Client: What surface of the target does this nanobody cover?

Consultant: The target is a bacterial rhodanese domain-containing protein. The binder covers a hydrophobic helical patch and neighbouring loops rich in charged and aromatic side chains. Structures and binding effects here all come from a predictive model, not from measurement.

Client: Here are the sequences, each numbered consecutively, without antibody numbering.

Target: MKKVIELTPEQANEKIQQNNQVLFLDVRSCVEYKFVGHAVGSILVPWMDDPEWEVNPRFCHTVSALLVDRFDPLDAEIILICRSGSRSLDAGNALLKKGFKNISHITTGFEGHLDALKQRGNLDGWCYDDLPWEQC

Starting binder: EVQLVESGGGLVQPGGSLRLSCAASGYKRSIQTGGWYRQAPGKGREFVAAILGRRKKNYADSVKGRFTISRDNSKNTVYLQMNSLRAEDTAVYYCAAFSSDGPERIYWGQGTQVTVSS

Predicted complex (target, then binder):
């Protein structure tokens, strides 16, 4: 059984910069992507979003359409990011179940895990590692 | 119920300064990200500034060097210091906040008008 490949933010960023066949997907909500900010080069495909806040039944279809439009589907690497790794793992597993083959996710996410003071960005994550990010 | 209330808007001459405040009430969780968007007449809402966690700040290119975002966690308040104001800064300014945990929900204020005019 294939598993979602685990990457650090630095490993993922290196792959993205060295390979133009990487599909880099942010699976957070639209408001997280736009307001909180997102990794440079990521494309938003929400796993869950307002107002329903339920798993997007079209998620795998949307990802498939992006691959056909932009990449060689057999060679494409898909790298997923969410807030702190949970949604990206779930989204990655859904893609594997649908027959996608080369799926990685960033285990610490964009904002990282909660610290003892219930704040993010102080332990791990894309932003903690000072990797390139922007807001819309 | 969580509420965000903006204040500090008004009419100011070009080159002037304003300080916007966004006070959060009814919060059960810490604010993780506080920020500001603005909307000028006939335009879409655009990003102005955000503060992520304790120290990561980001600004739209159009306001870098003139605006400073900050927060005071003891008052559960986010601020936008706006200096060297220009006519192009005229807009309704909206505060937004995002929590540190739980379901990912954003809260918006109702907006405060900033008008820069001679």

What does T33N in CDR1 do?

Consultant: Predicted binding is much weaker. Binder T33 rests against target F35 and V36, whereas the asparagine variant has no reliable pose. A polar amide probably suits that hydrophobic patch less well than threonine's methyl group.

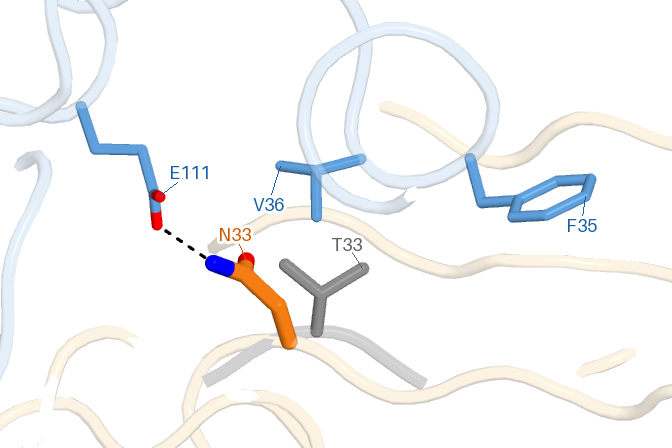
T33N near target F35, V36 and E111, with the old side chain gray, the new orange and target residues blue. Dashes in these pictures mark polar contacts in a single prediction; the text counts only contacts that most of the models share.

Client: And Q32S+K56I?

Consultant: This is expected to be a stronger binder and becomes the baseline. In CDR2, K56 had a salt bridge to target D130 and touched W133; isoleucine lies against G121, C127, Y128 and W133, a surface that plausibly prefers a nonpolar partner. Serine swaps Q32's hydrogen bond to the target's R120 backbone for one to E111, while binder G53 now bonds to that backbone. Either mutation could be responsible.

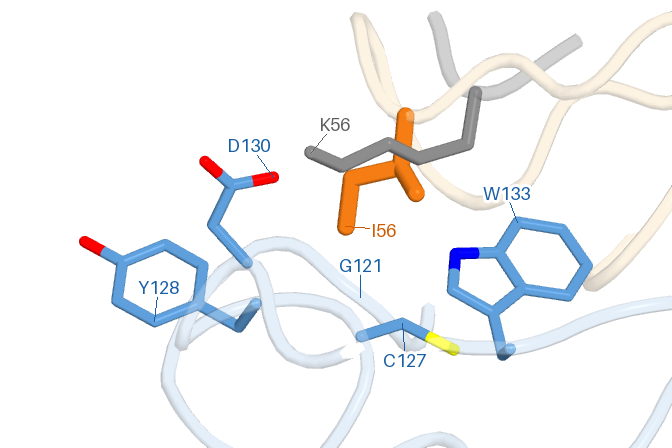
K56I with target G121, C127, Y128, D130 and W133.

Client: How about K57M+S100E?

Consultant: Predicted binding is far weaker, with no trustworthy pose. Binder K57 has no consistent contact, but S100 in CDR3 hydrogen-bonds to target R120 and the K118 backbone. Glutamate may be too long there, though its effect is not isolated.

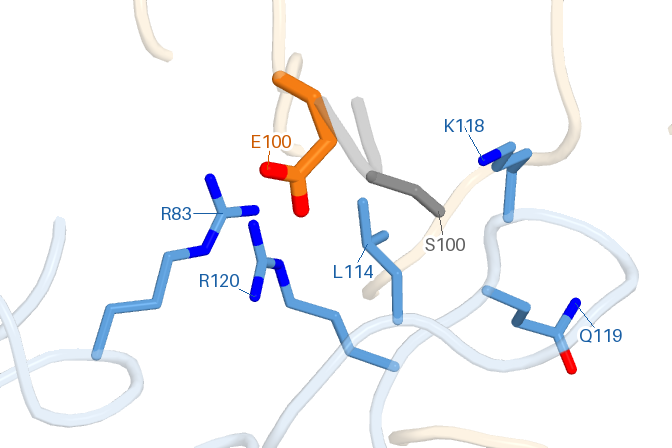
S100E laid onto the earlier design's pose, with target R83, L114, K118, Q119 and R120.

Client: What happens with I31E?

Consultant: Predicted binding is stronger, so it is kept. Binder I31 only grazed target Q119, while E31 bonds to it through its own backbone. Binder S32 trades its E111 bond for contact with R120, and P103 meets target W53. The benefit may come from how the loop sits rather than from the charge.

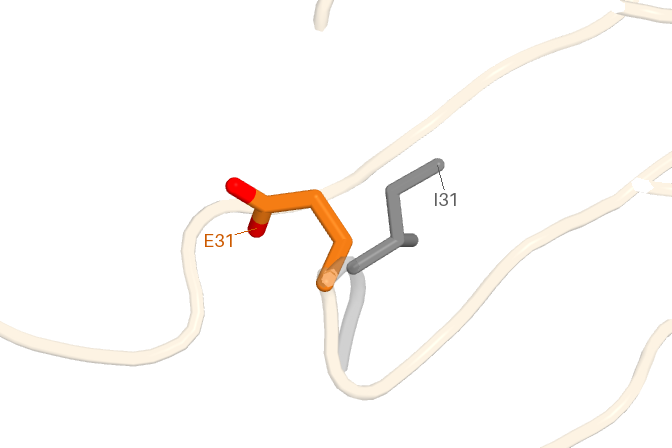
I31E, with no target residue close enough to draw.

Client: And E31T+K57T+G102T?

Consultant: Together they are expected to make a stronger binder, the new baseline. T31 retains the backbone bond to target Q119, so that bond needs no glutamate. Binder K57 skimmed target W133, and T57 has no lasting contact. Binder G102 hardly reached target R83, whereas threonine leans on target W53, and the backbones of binder S100 and D101 gain bonds to R83. CDR3 may be better seated, but no mutation can be credited alone.

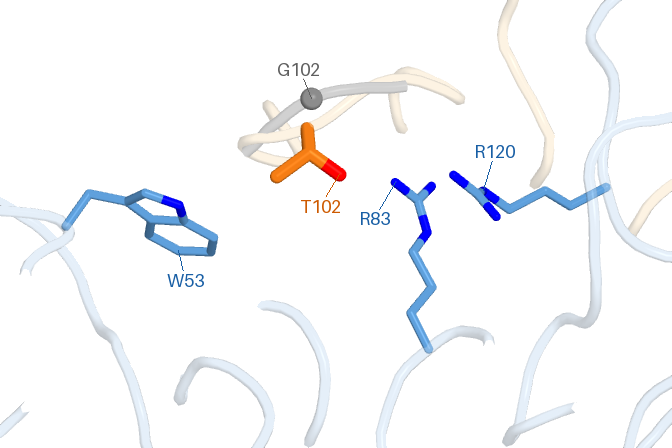
G102T with target W53, R83 and R120.

Client: What about S32R+F98Y?

Consultant: A much weaker binder is expected, and the model cannot place it confidently. In the baseline, binder S32 bonds to the target's R120 backbone and F98 lies on F35 and V36. Arginine could crowd or repel R120, and tyrosine could push a hydroxyl into the hydrophobic patch.

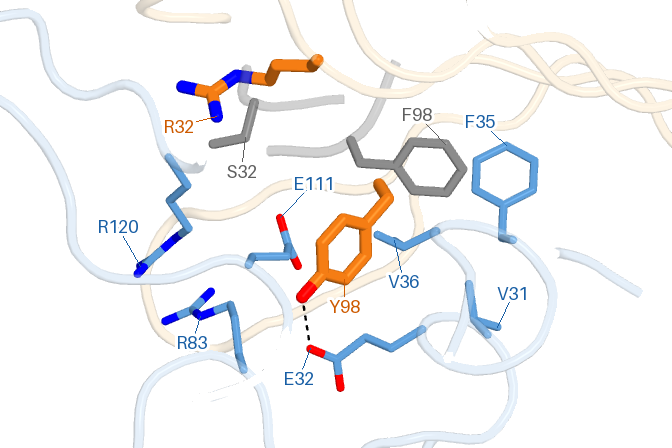
F98Y+S32R with target V31, E32, F35, V36, R83, E111 and R120.

Client: How does A50Q+L52M fare?

Consultant: Predicted binding is stronger, and both carry forward. Binder A50 scarcely reached target Q135; glutamine extends across W133 and Q135 and hydrogen-bonds to the V36 backbone. Methionine keeps leucine's contacts with target E111, G121 and C127. Binder Y37 gains a bond to Q135, and T102 one to R83. Glutamine filling a gap is a plausible explanation, though it is not tested alone.

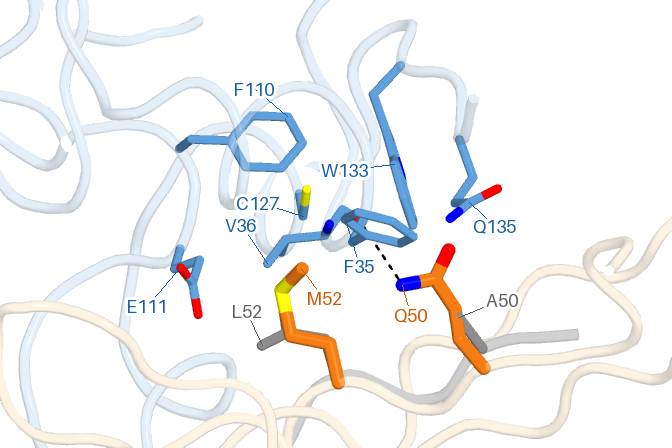
A50Q+L52M with target F35, V36, F110, E111, C127, W133 and Q135.

Client: And R55P+T102N?

Consultant: This variant is expected to be a far weaker binder. Binder R55 only brushes target Y128, and proline makes no regular contact. Asparagine keeps T102's bond to target R83 but loses W53, and binder M52 leaves E111. Lost packing or a proline-distorted CDR2 could outweigh the contacts that binder Q50 gains.

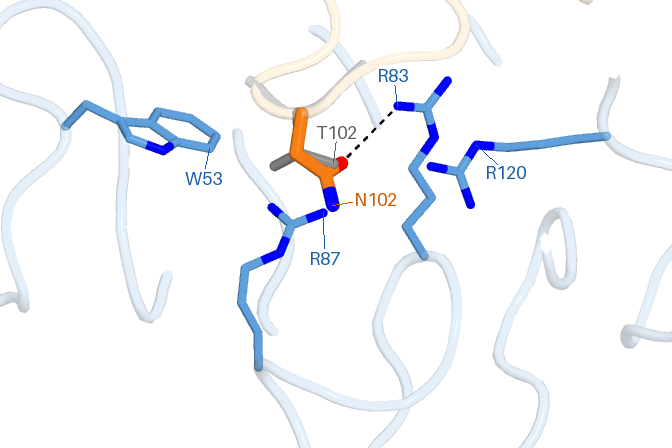
T102N with target W53, R83, R87 and R120.

Client: What does M52Y+R54V do?

Consultant: It makes predicted binding much weaker and leaves the pose uncertain. Tyrosine may not fit where binder M52 nestles against target E111, G121 and C127. Valine also cannot reproduce R54's salt bridge to target D115.

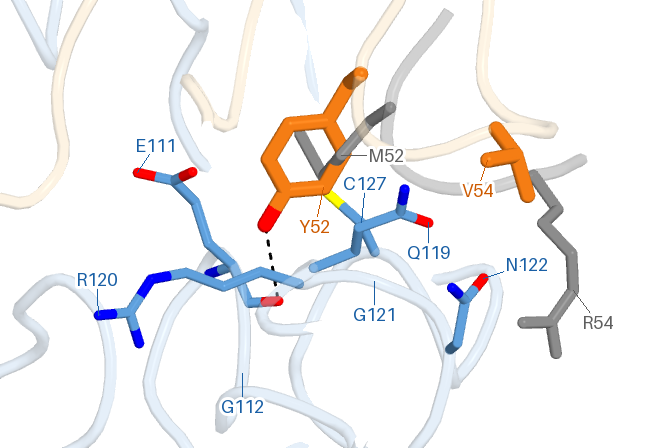
M52Y+R54V with target E111, G112, Q119, R120, G121, N122 and C127.

Client: And R54L+P103V?

Consultant: Predicted binding is weaker. Leucine preserves R54's backbone bond and packing with target N122, but not the D115 salt bridge. Valine touches target W53 as proline did, yet binder T102 loses both W53 and R83. The missing charge or a looser CDR3 could be the cause.

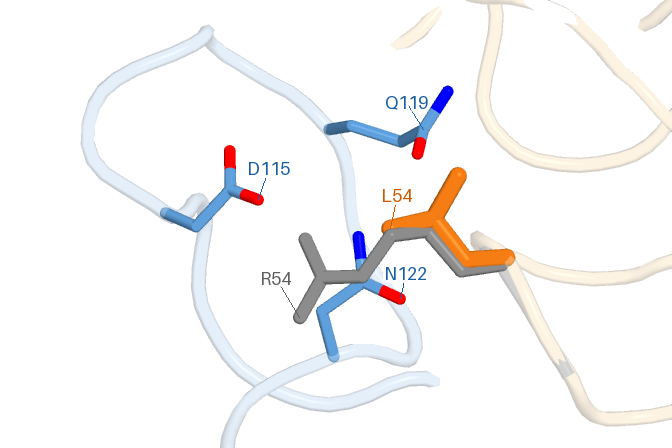
R54L with target D115, Q119 and N122.

Client: What about S32R+R54K?

Consultant: The prediction is for a much weaker binder. Despite its charge, lysine misses target D115 and keeps only the backbone bond to N122. Binder R32 loses serine's hold on target R120, and T31, S99 and S100 lose bonds to target Q119, R83 and K118 respectively. The disturbance thus spans all the CDRs.

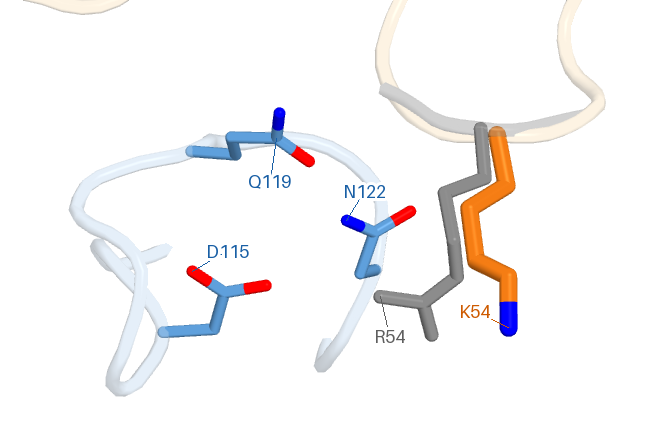
R54K with target D115, Q119 and N122.

Client: And S32I+D101S+E104T?

Consultant: Here predicted binding is far weaker. Isoleucine loses S32's bond to target R120, and binder T31 lets go of Q119. S101 keeps aspartate's backbone bond to target R83. Threonine removes E104's like-charge proximity to target E32 and E111 and hydrogen-bonds to E32 and R83, but gives up the R83 salt bridge. Any relief from repulsion seems too small to offset the losses.

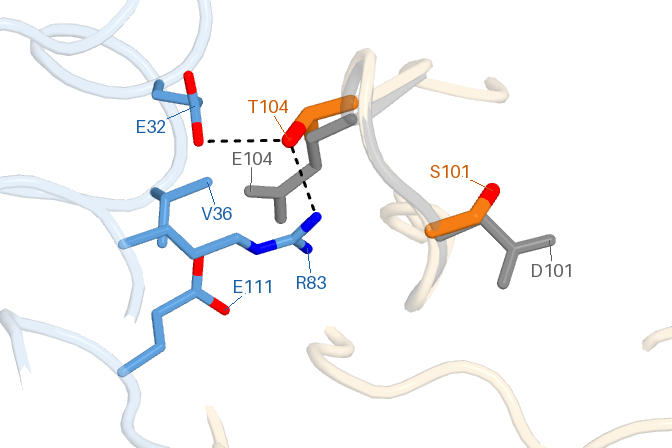
E104T+D101S with target E32, V36, R83 and E111.

Client: How does S100K fare by itself?

Consultant: It is expected to be a weaker binder. Lysine lies along target L114 and K118 and keeps the backbone bond to R83, but loses serine's bonds to K118 and R120. With the earlier glutamate variant, this suggests the site prefers a small hydroxyl to a long side chain of either charge.

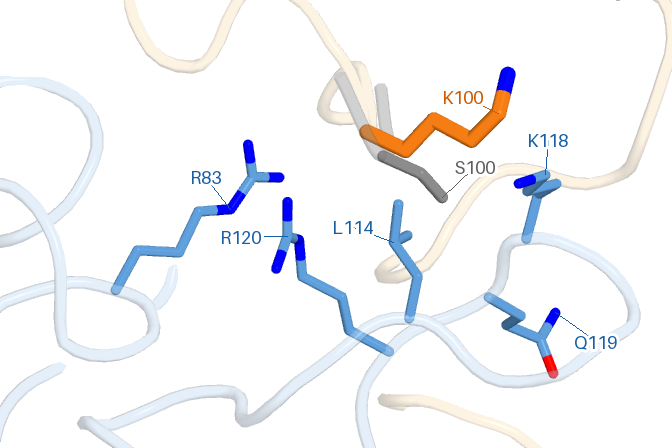
S100K with target R83, L114, K118, Q119 and R120.

Client: And S32R+F98W?

Consultant: Much weaker binding is predicted. Binder R32 leaves target R120 and merely skims L117 and Q119, while tryptophan keeps F98's contact with V36 but loses F35. Every variant containing S32R fares poorly, which casts suspicion on it, but it never appears alone.

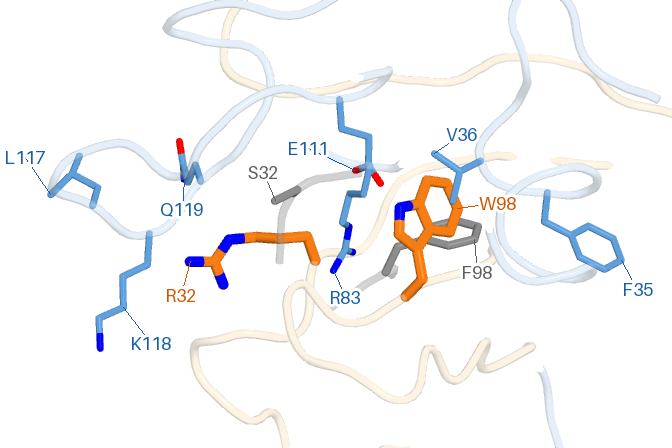
F98W+S32R with target F35, V36, R83, E111, L117, K118 and Q119.

Client: What about Q50F+P103S?

Consultant: A far weaker binder is expected. Phenylalanine touches target V36, W133 and Q135 but cannot make glutamine's bond to the V36 backbone, and binder Y37 loses its Q135 bond. Serine gives up proline's contact with target W53. New bonds from binder T33 and N58 apparently do not compensate.

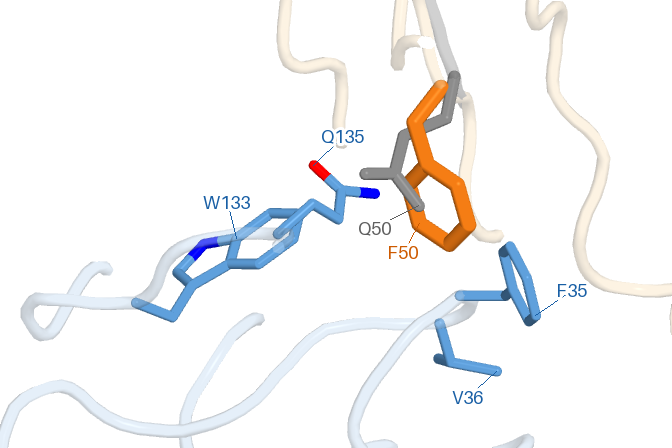
Q50F with target F35, V36, W133 and Q135.

Client: Which design is best overall?

Consultant: The one carrying I31T+Q32S+A50Q+L52M+K56I+K57T+G102T. Its predicted binding is much stronger than the starting binder's, and its modelled interface is confident.

Its sequence is: EVQLVESGGGLVQPGGSLRLSCAASGYKRSTSTGGWYRQAPGKGREFVAQIMGRRITNYADSVKGRFTISRDNSKNTVYLQMNSLRAEDTAVYYCAAFSSDTPERIYWGQGTQVTVSS

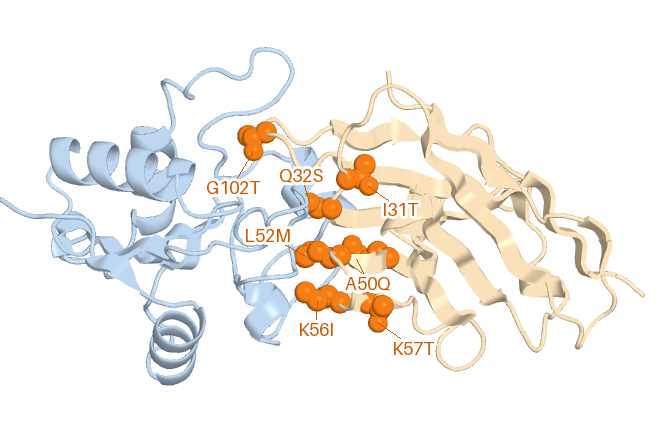
The final complex, with the target pale blue, the binder pale orange and side chains that differ from the start as orange spheres.

Client: So what does this target want from a binder?

Consultant: The predictions favor nonpolar cover in several places: binder F98, I106, Y37 and W108 around target F35, M52 and I56 around G121 and C127, and T102 and P103 on W53. They favor small hydroxyl side chains at binder 30, 32 and 100, bonding to the backbone of the target's K118–R120 loop. Binder Q50 supplies an amide for the V36 backbone, R54 reaches D115, and E104 and the CDR3 backbone hold R83.

They disfavor asparagine at binder 33 and lysine at 100, each tested alone. Less certainly, since these come in combinations, avoid bulky replacements for S32, aromatics at 50 or 52, larger rings at 98, and losing R54 or the packing on target W53.